The target was a DUF6314 domain-containing protein from Actinomycetes.

Target sequence: MDDTRPGPEPTELVGRWHLERTVQDRRHGRSGTVTGTLRIEPGPDGLVWAESGLLVWQGRTVPVHRTLQVRPAGRGWEVTFEDGRPFHPWVPGTWVDHLCGADHYRGLVEVGPDRRRVDVTWVTTGPTKDDVLRTRLTRTP

Starting minibinder sequence: DFFINFDFRFQPPGEAVERIERYIDELLREAERNPRVSKADVIEEIEDYYFLFQLFYGERDTEESLRAERELREIVRRAYRRLQ

Backbone model:
Amino acid sequence: MDDTRPGPEPTELVGRWHLERTVQDRRHGRSGTVTGTLRIEPGPDGLVWAESGLLVWQGRTVPVHRTLQVRPAGRGWEVTFEDGRPFHPWVPGTWVDHLCGADHYRGLVEVGPDRRRVDVTWVTTGPTKDDVLRTRLTRTP
Amino acid sequence: DFFINFDFRFQPPGEAVERIERYIDELLREAERNPRVSKADVIEEIEDYYFLFQLFYGERDTEESLRAERELREIVRRAYRRLQ
Repeated sequence: MDDTRPGPEPTELVGRWHLERTVQDRRHGRSGTVTGTLRIEPGPDGLVWAESGLLVWQGRTVPVHRTLQVRPAGRGWEVTFEDGRPFHPWVPGTWVDHLCGADHYRGLVEVGPDRRRVDVTWVTTGPTKDDVLRTRLTRTP
Repeated sequence: DFFINFDFRFQPPGEAVERIERYIDELLREAERNPRVSKADVIEEIEDYYFLFQLFYGERDTEESLRAERELREIVRRAYRRLQ
């Protein structure tokens, strides 16, 4: 029998993380960075994924926040928006898709073997969008 | 001022569009009054407002967010015509 090994469980990622993100607007040839933190903590419906940081964009600093949930779904997990609407499945190592209007978000979560680094890539394309977000998460001591 | 005074996380997308529209109007009026203001710089600023709206609200799949984005597109289109 050929067993499929389970991918990283999101519960293995509980804790605090330093967040570095590059934001590339390929449509207009501009870029910026986010520096901040991510907390992954148990919540009432699964795990809460809470990002907080500062975006530097065109010489300005903007506070940014984003809260997602990672919830059990069937035999695995799914990522949802804060209000529970579906966003994408939790399948590290596999590209996932999220469609929103005419826009297409393609994402990839990569978890390091020691669970101390996570890289997240989002590529967005659409009639008025062409951007890449690359996030590096490293555990804080 | 826009970025200093605005935390997108807590603003409904319609309110964000209203604030962006006011900033665009102010920018266009300054460009009309001041010949040192470059049209290219105005276009870049408007594109920044639009991109940041999309970054904060664009992944949401709600009728409110989609309607707000459509409205913002129209505001931007009108602004570009006014700059011609």

Every structure and every effect on binding described here came from computation rather than measurement.

The first variant combined Y50F, G58A and E59S. Binder Y50 had hydrogen-bonded to target T128, and the G58 backbone to Y105. Binder E59 had a salt bridge to target R66, contact with F81 and Y105, and backbone hydrogen bonds to H98 and Y105. The combination was predicted to impair binding severely, so the starting design remained the baseline, the best sequence to date. No reliable binding arrangement emerged. The lost hydroxyl, added methyl group and lost carboxylate could each have contributed.

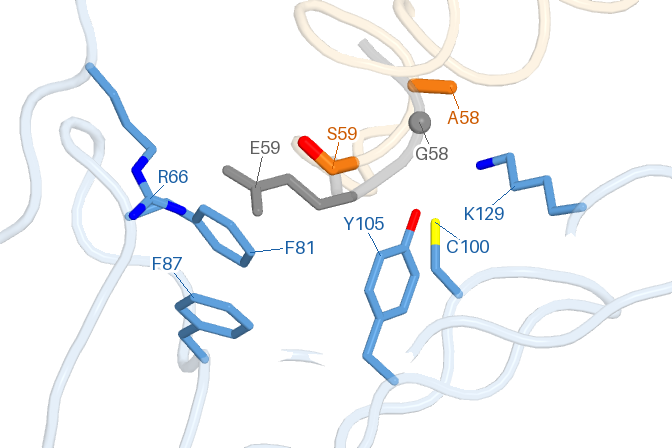
E59S and G58A near target R66, F81 and Y105, with old side chains in gray, new ones in orange and target residues in blue. Each close-up shows one of several predicted models, with close polar atoms joined by dashes; a bond that most other predictions lack is treated as absent in the text.

Next came E45V, Q54R and F56Y, all in the binder's second helix. E45 had paired with target R60, Q54 had engaged T128 and K129, and F56 had rested against V64. Affinity was expected to fall sharply, and the variant was dropped. The binder shifted, losing the salt bridge at 45 and the hydrogen bond at 54, while R54 lay beside target K129. An attraction removed and a possible repulsion added may have acted together.

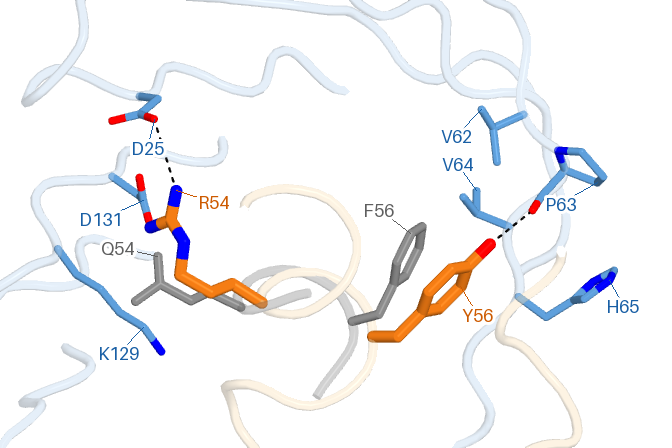
Q54R and F56Y with target V62, V64, D131 and K129.

R9D reversed the charge of a binder loop residue that touched target H65. Predicted binding was essentially unchanged, and R9 stayed. In a shifted arrangement, D9 only grazed target F81, Y105, K129 and L133, and binder E45 lost its salt bridge. The arginine appeared dispensable.

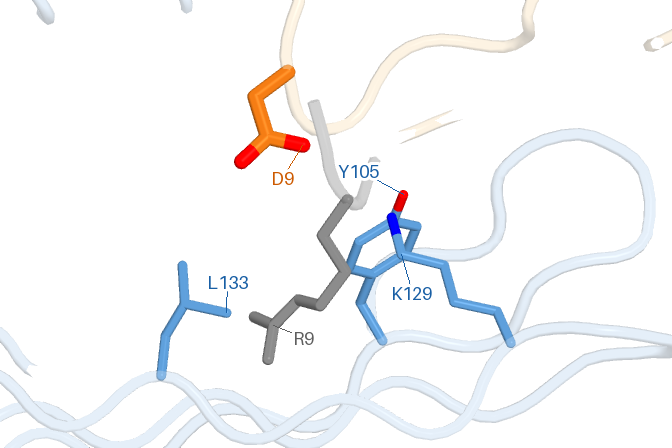
R9D near target Y105, K129 and L133, with the old binder overlaid on the new pose.

I4V shortened a binder loop residue that had no persistent contact with the target. The substitution was predicted to improve binding and entered the baseline. Valine made no lasting contact either, so the interface offered no explanation.

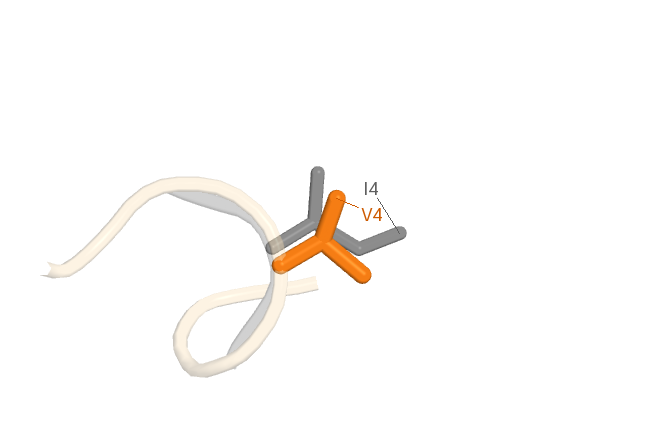
I4V, with no target residue near enough to be drawn.

F3Y, F56V and D61E followed. Binder F3 had lain against target R60 and V62, and D61 against C100, while F56 now lacked a stable partner. The set was predicted to weaken binding greatly and was discarded. E61 reached target F81 and hydrogen-bonded to H98 and R85, but Y3 lost its hold, V56 made only glancing contacts, and binder E47 lost its salt bridge to R30. The local gains apparently could not offset the losses.

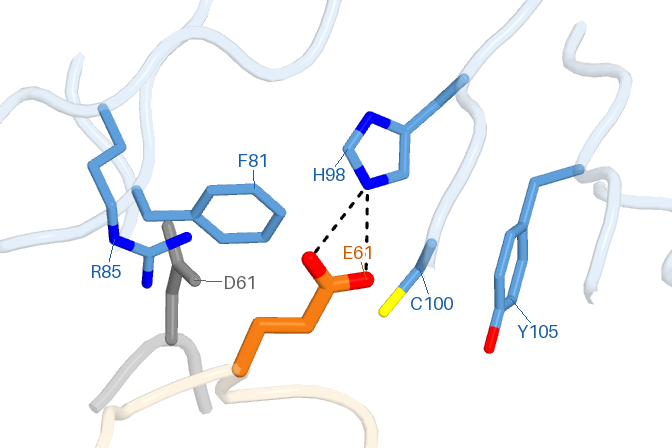
D61E with target F81, R85, H98 and C100, the old binder overlaid on the new pose.

E45D shortened the binder's acidic partner for target R60. It was expected to leave affinity about the same and was not adopted. Aspartate kept the salt bridge, suggesting that either acid could reach this arginine.

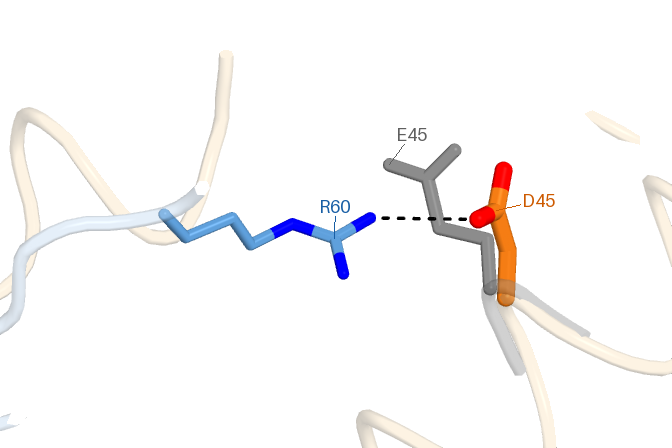
E45D beside target R60.

E59M replaced the binder glutamate that paired with target R66 and lay against F81 and Y105. This was predicted to diminish binding, so glutamate stayed. Methionine added contacts with target F87 and W122 but gave up the salt bridge and the backbone hydrogen bond to Y105. It fitted the aromatic surroundings, yet probably cost more by leaving R66 without this acidic partner.

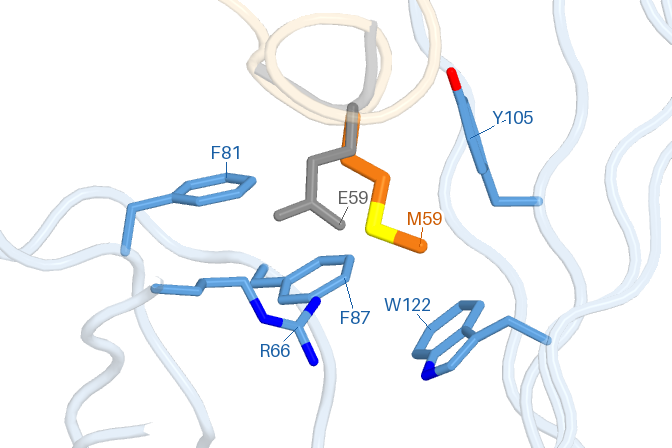
E59M among target R66, F81, F87, Y105 and W122.

Another variant carried D1S, R9E and D48E. Binder D1 had brushed target R60, R9 had touched H65, and D48 had bridged to R30 and R60 while hydrogen-bonding to W57. Little change in binding was predicted, and the baseline stood. The binder docked differently, however, with E48 against target V62 and E9 at K129, near the like-charged D131. The result therefore said little about whether the original site could spare D48.

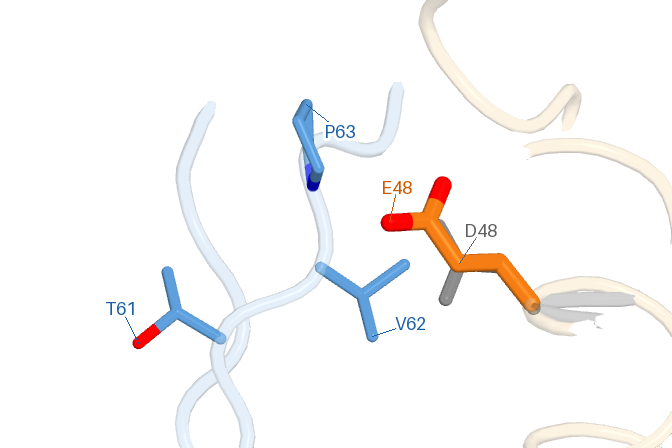
D48E near target T61, V62 and P63, with the old binder overlaid on the new pose.

F56V was then tried alone, at a binder position with no consistent target contact. It was expected to reduce affinity and was set aside. Valine found no partner, and binder T62 and L66 lost touch with target R85 and C100, respectively. The effect may have been indirect, since β-branched valine suits helices poorly.

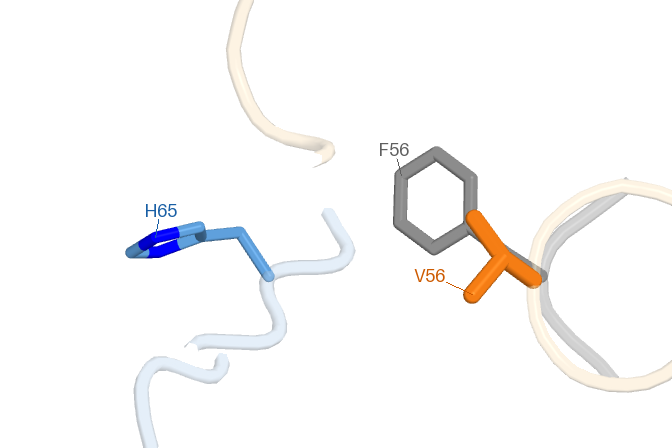
F56V near target H65.

E45K, L52F and E59L altered the binder residues that had paired with target R60, leaned on W57 and paired with R66, respectively. Together they were predicted to impair binding drastically, and none was kept. The complex could not be modelled with confidence. Removing both acids and placing lysine where it would face arginine was a plausible cause, although the bulk of F52 could also have mattered.

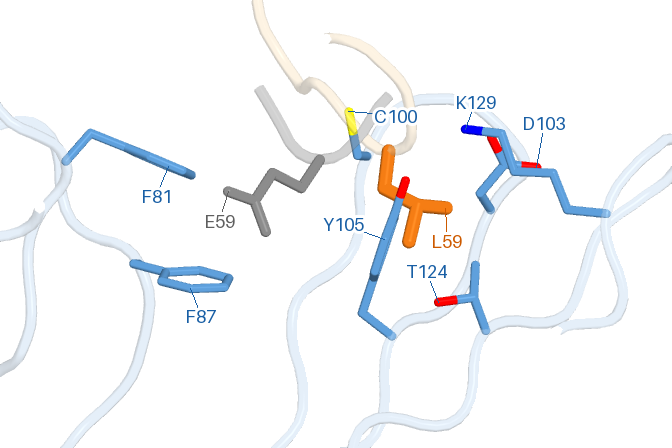
E59L near target F81, F87 and Y105, with the variant overlaid on the earlier design's pose.

F56Q, E59M and R60E were made together. Binder F56 had no regular partner, E59 held target R66, and binder R60 skimmed target F81, R85 and C100. This variant was predicted to strengthen binding and became the baseline. M59 nestled against target R66, F81, F87 and Y105, with backbone hydrogen bonds to H98 and Y105. E60 formed salt bridges to R66 and R85, and binder D61 also paired with R85. The backbones of binder L55 and Q56 hydrogen-bonded to R66. Methionine had been unfavorable alone, so E60 may have taken over the charge pairing and freed position 59 for nonpolar contact, though Q56 could share the credit.

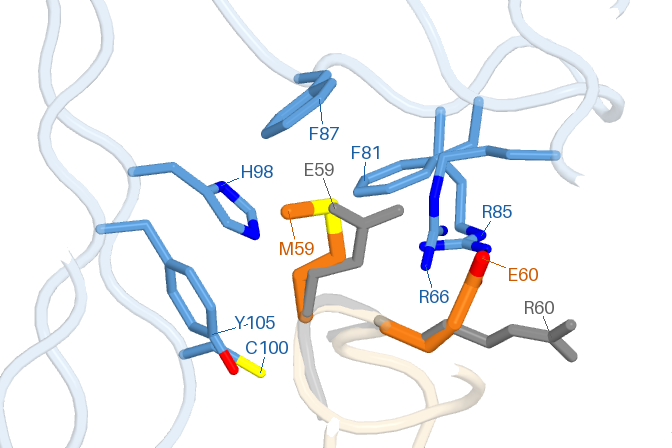
E59M and R60E with target R66, F81, R85, F87 and Y105.

The next substitutions were D7N, Y50I and M59Y. Binder D7 had touched target P63, Y50 had hydrogen-bonded to T128, and M59 had occupied the aromatic patch. Weaker binding was predicted, leaving the baseline in place. N7 and Y59 preserved their predecessors' contacts, but I50 lost T128, and binder L55, Q56 and E60 lost their polar links to R66. The larger tyrosine may have disturbed that arginine, but its effect could not be separated from that of Y50I.

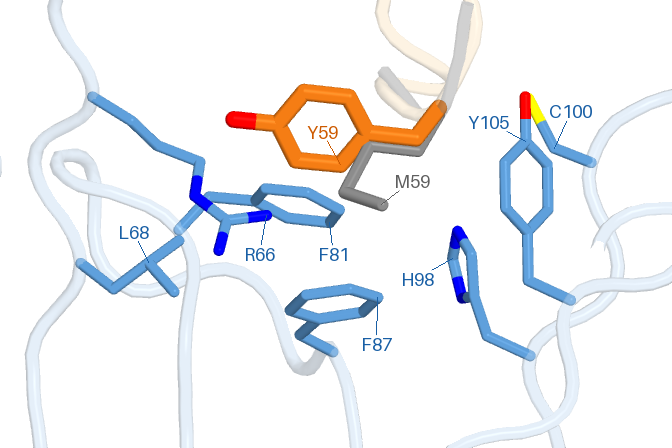
M59Y among target R66, F81, F87 and Y105.

D7I, L55M and M59V changed the binder's contact with target P63, the leucine lying against V23 and L133, and the methionine beside R66. They were expected to reduce affinity substantially and were rejected. I7 added target V62, but M55 traded L133 for the target's own L55, and both V59 and E60 lost R66. Valine may have been too short to support the arginine, with altered packing at binder position 55 adding to the cost.

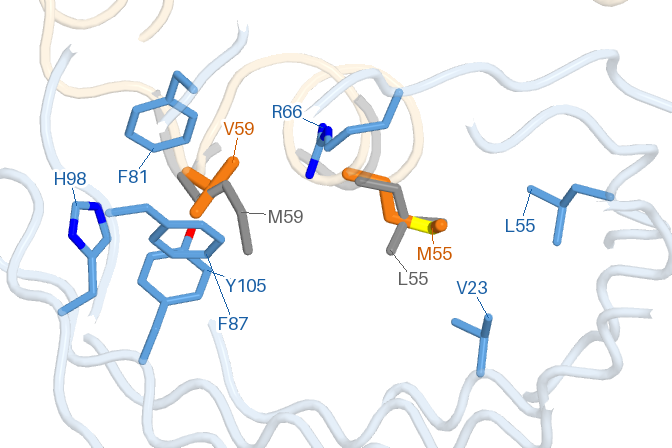
M59V and L55M with target V23, L55, R66, F81 and Y105.

D61T removed a binder carboxylate that paired with target R85 from a residue that also touched H98. The change was predicted to diminish binding, so aspartate remained. Threonine hydrogen-bonded to R85 and met C100, but a neutral hydroxyl was probably a poor replacement for the salt bridge.

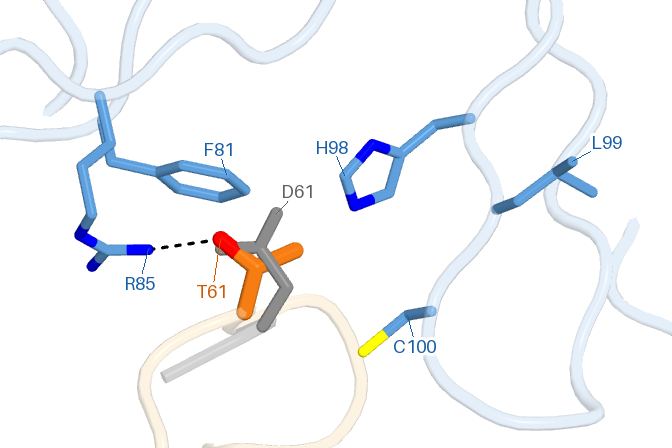
D61T near target R85, H98 and C100.

Q54S, T62R and R73I involved binder residues that had contacted target K129, rested on R85 and brushed T128, respectively. The trio was predicted to boost binding and was carried forward. S54 hydrogen-bonded to K129, I73 remained marginal, and R62 lay against R85 despite their like charges. The serine hydrogen bond was the most evident possible benefit, but no variant isolated it.

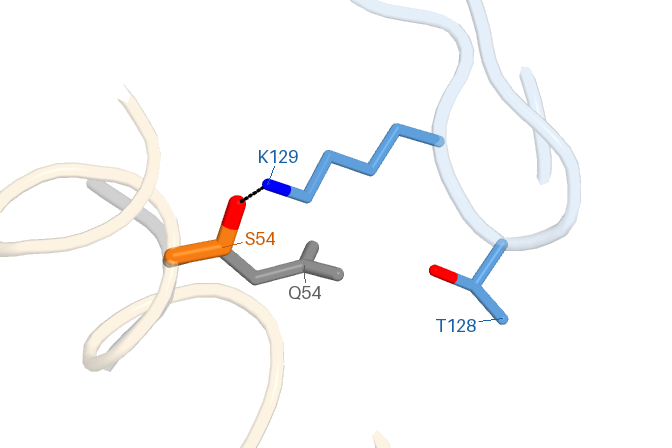
Q54S with target T128 and K129.

R9D returned alongside E71R and Y80L. Binder R9 had touched target H65, whereas E71 and Y80, in the third helix, had no lasting target contacts. Predicted affinity hardly moved, and the baseline was retained. D9 hydrogen-bonded to H65, binder D7 lost P63, and R71 and L80 stayed uninvolved. Position 9 again appeared tolerant of either charge.

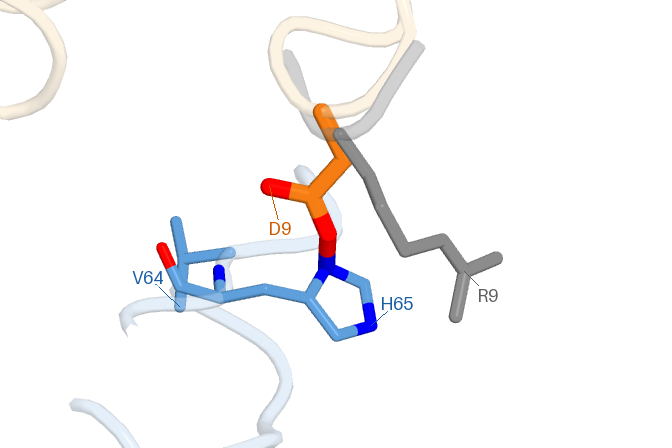
R9D beside target V64 and H65.

E47H, Q56E and M59E were also combined. Binder E47 had touched target H28 and paired with R30, while Q56 and M59 both engaged R66. Binding was predicted to stay about level, and the substitutions were not kept. H47 hydrogen-bonded to target D25 and H28, and binder R62 paired with D83. E59 recovered the salt bridge to R66 as E60 lost it, and the backbone bonds from binder positions 55 and 56 disappeared. The two acids seemed to be alternative partners for R66.

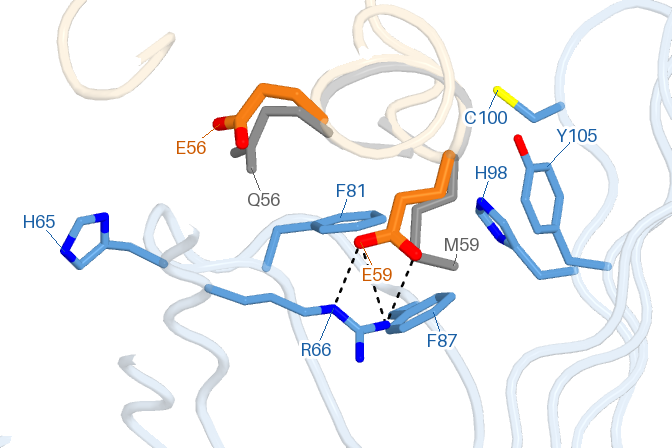
M59E and Q56E with target H65, R66, F81 and Y105.

The best design overall thus carried I4V, Q54S, F56Q, E59M, R60E, T62R and R73I. Its interface was modelled with confidence, and it was predicted to bind far better than the starting design.

Final sequence: DFFVNFDFRFQPPGEAVERIERYIDELLREAERNPRVSKADVIEEIEDYYFLFSLQYGMEDREESLRAERELIEIVRRAYRRLQ

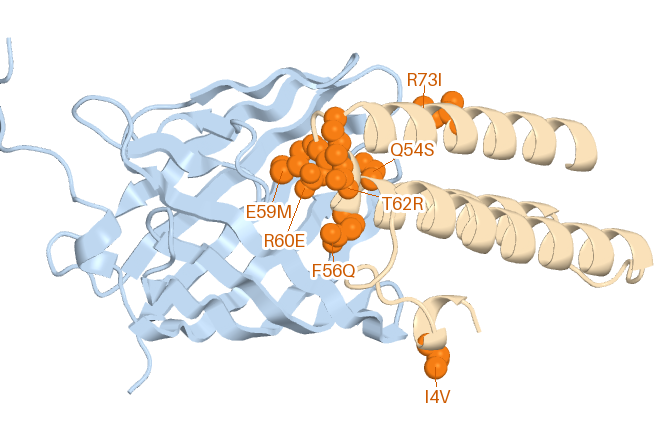
The final complex, with the target in pale blue, the binder in pale orange and side chains that differ from the start as orange spheres.

The predictions favored a binder that matched the target's arginines with acids and covered the nonpolar surfaces between them. Binder E44, E47 and D48 served target R30, an acid at 45 served R60, and acids at 60 and 61 suited R66 and R85. Methionine at 59 suited target F81, F87 and Y105 when an adjacent acid held R66. Binder F51, L52 and L55 covered the surface formed by target V23, W57 and L133, while Y50 and S54 offered hydroxyls to T128 and K129, and the backbones of G58 and M59 anchored at Y105. Several of these roles rested on modelled contacts rather than single substitutions.

The predictions disfavored leaving target R66 without an acidic partner, valine at binder position 56 and threonine at 61. Less certainly, because they appeared only in combinations, they also argued against removing the charge at 45, replacing Y50, placing arginine at 54, and using serine, leucine, valine or tyrosine at 59.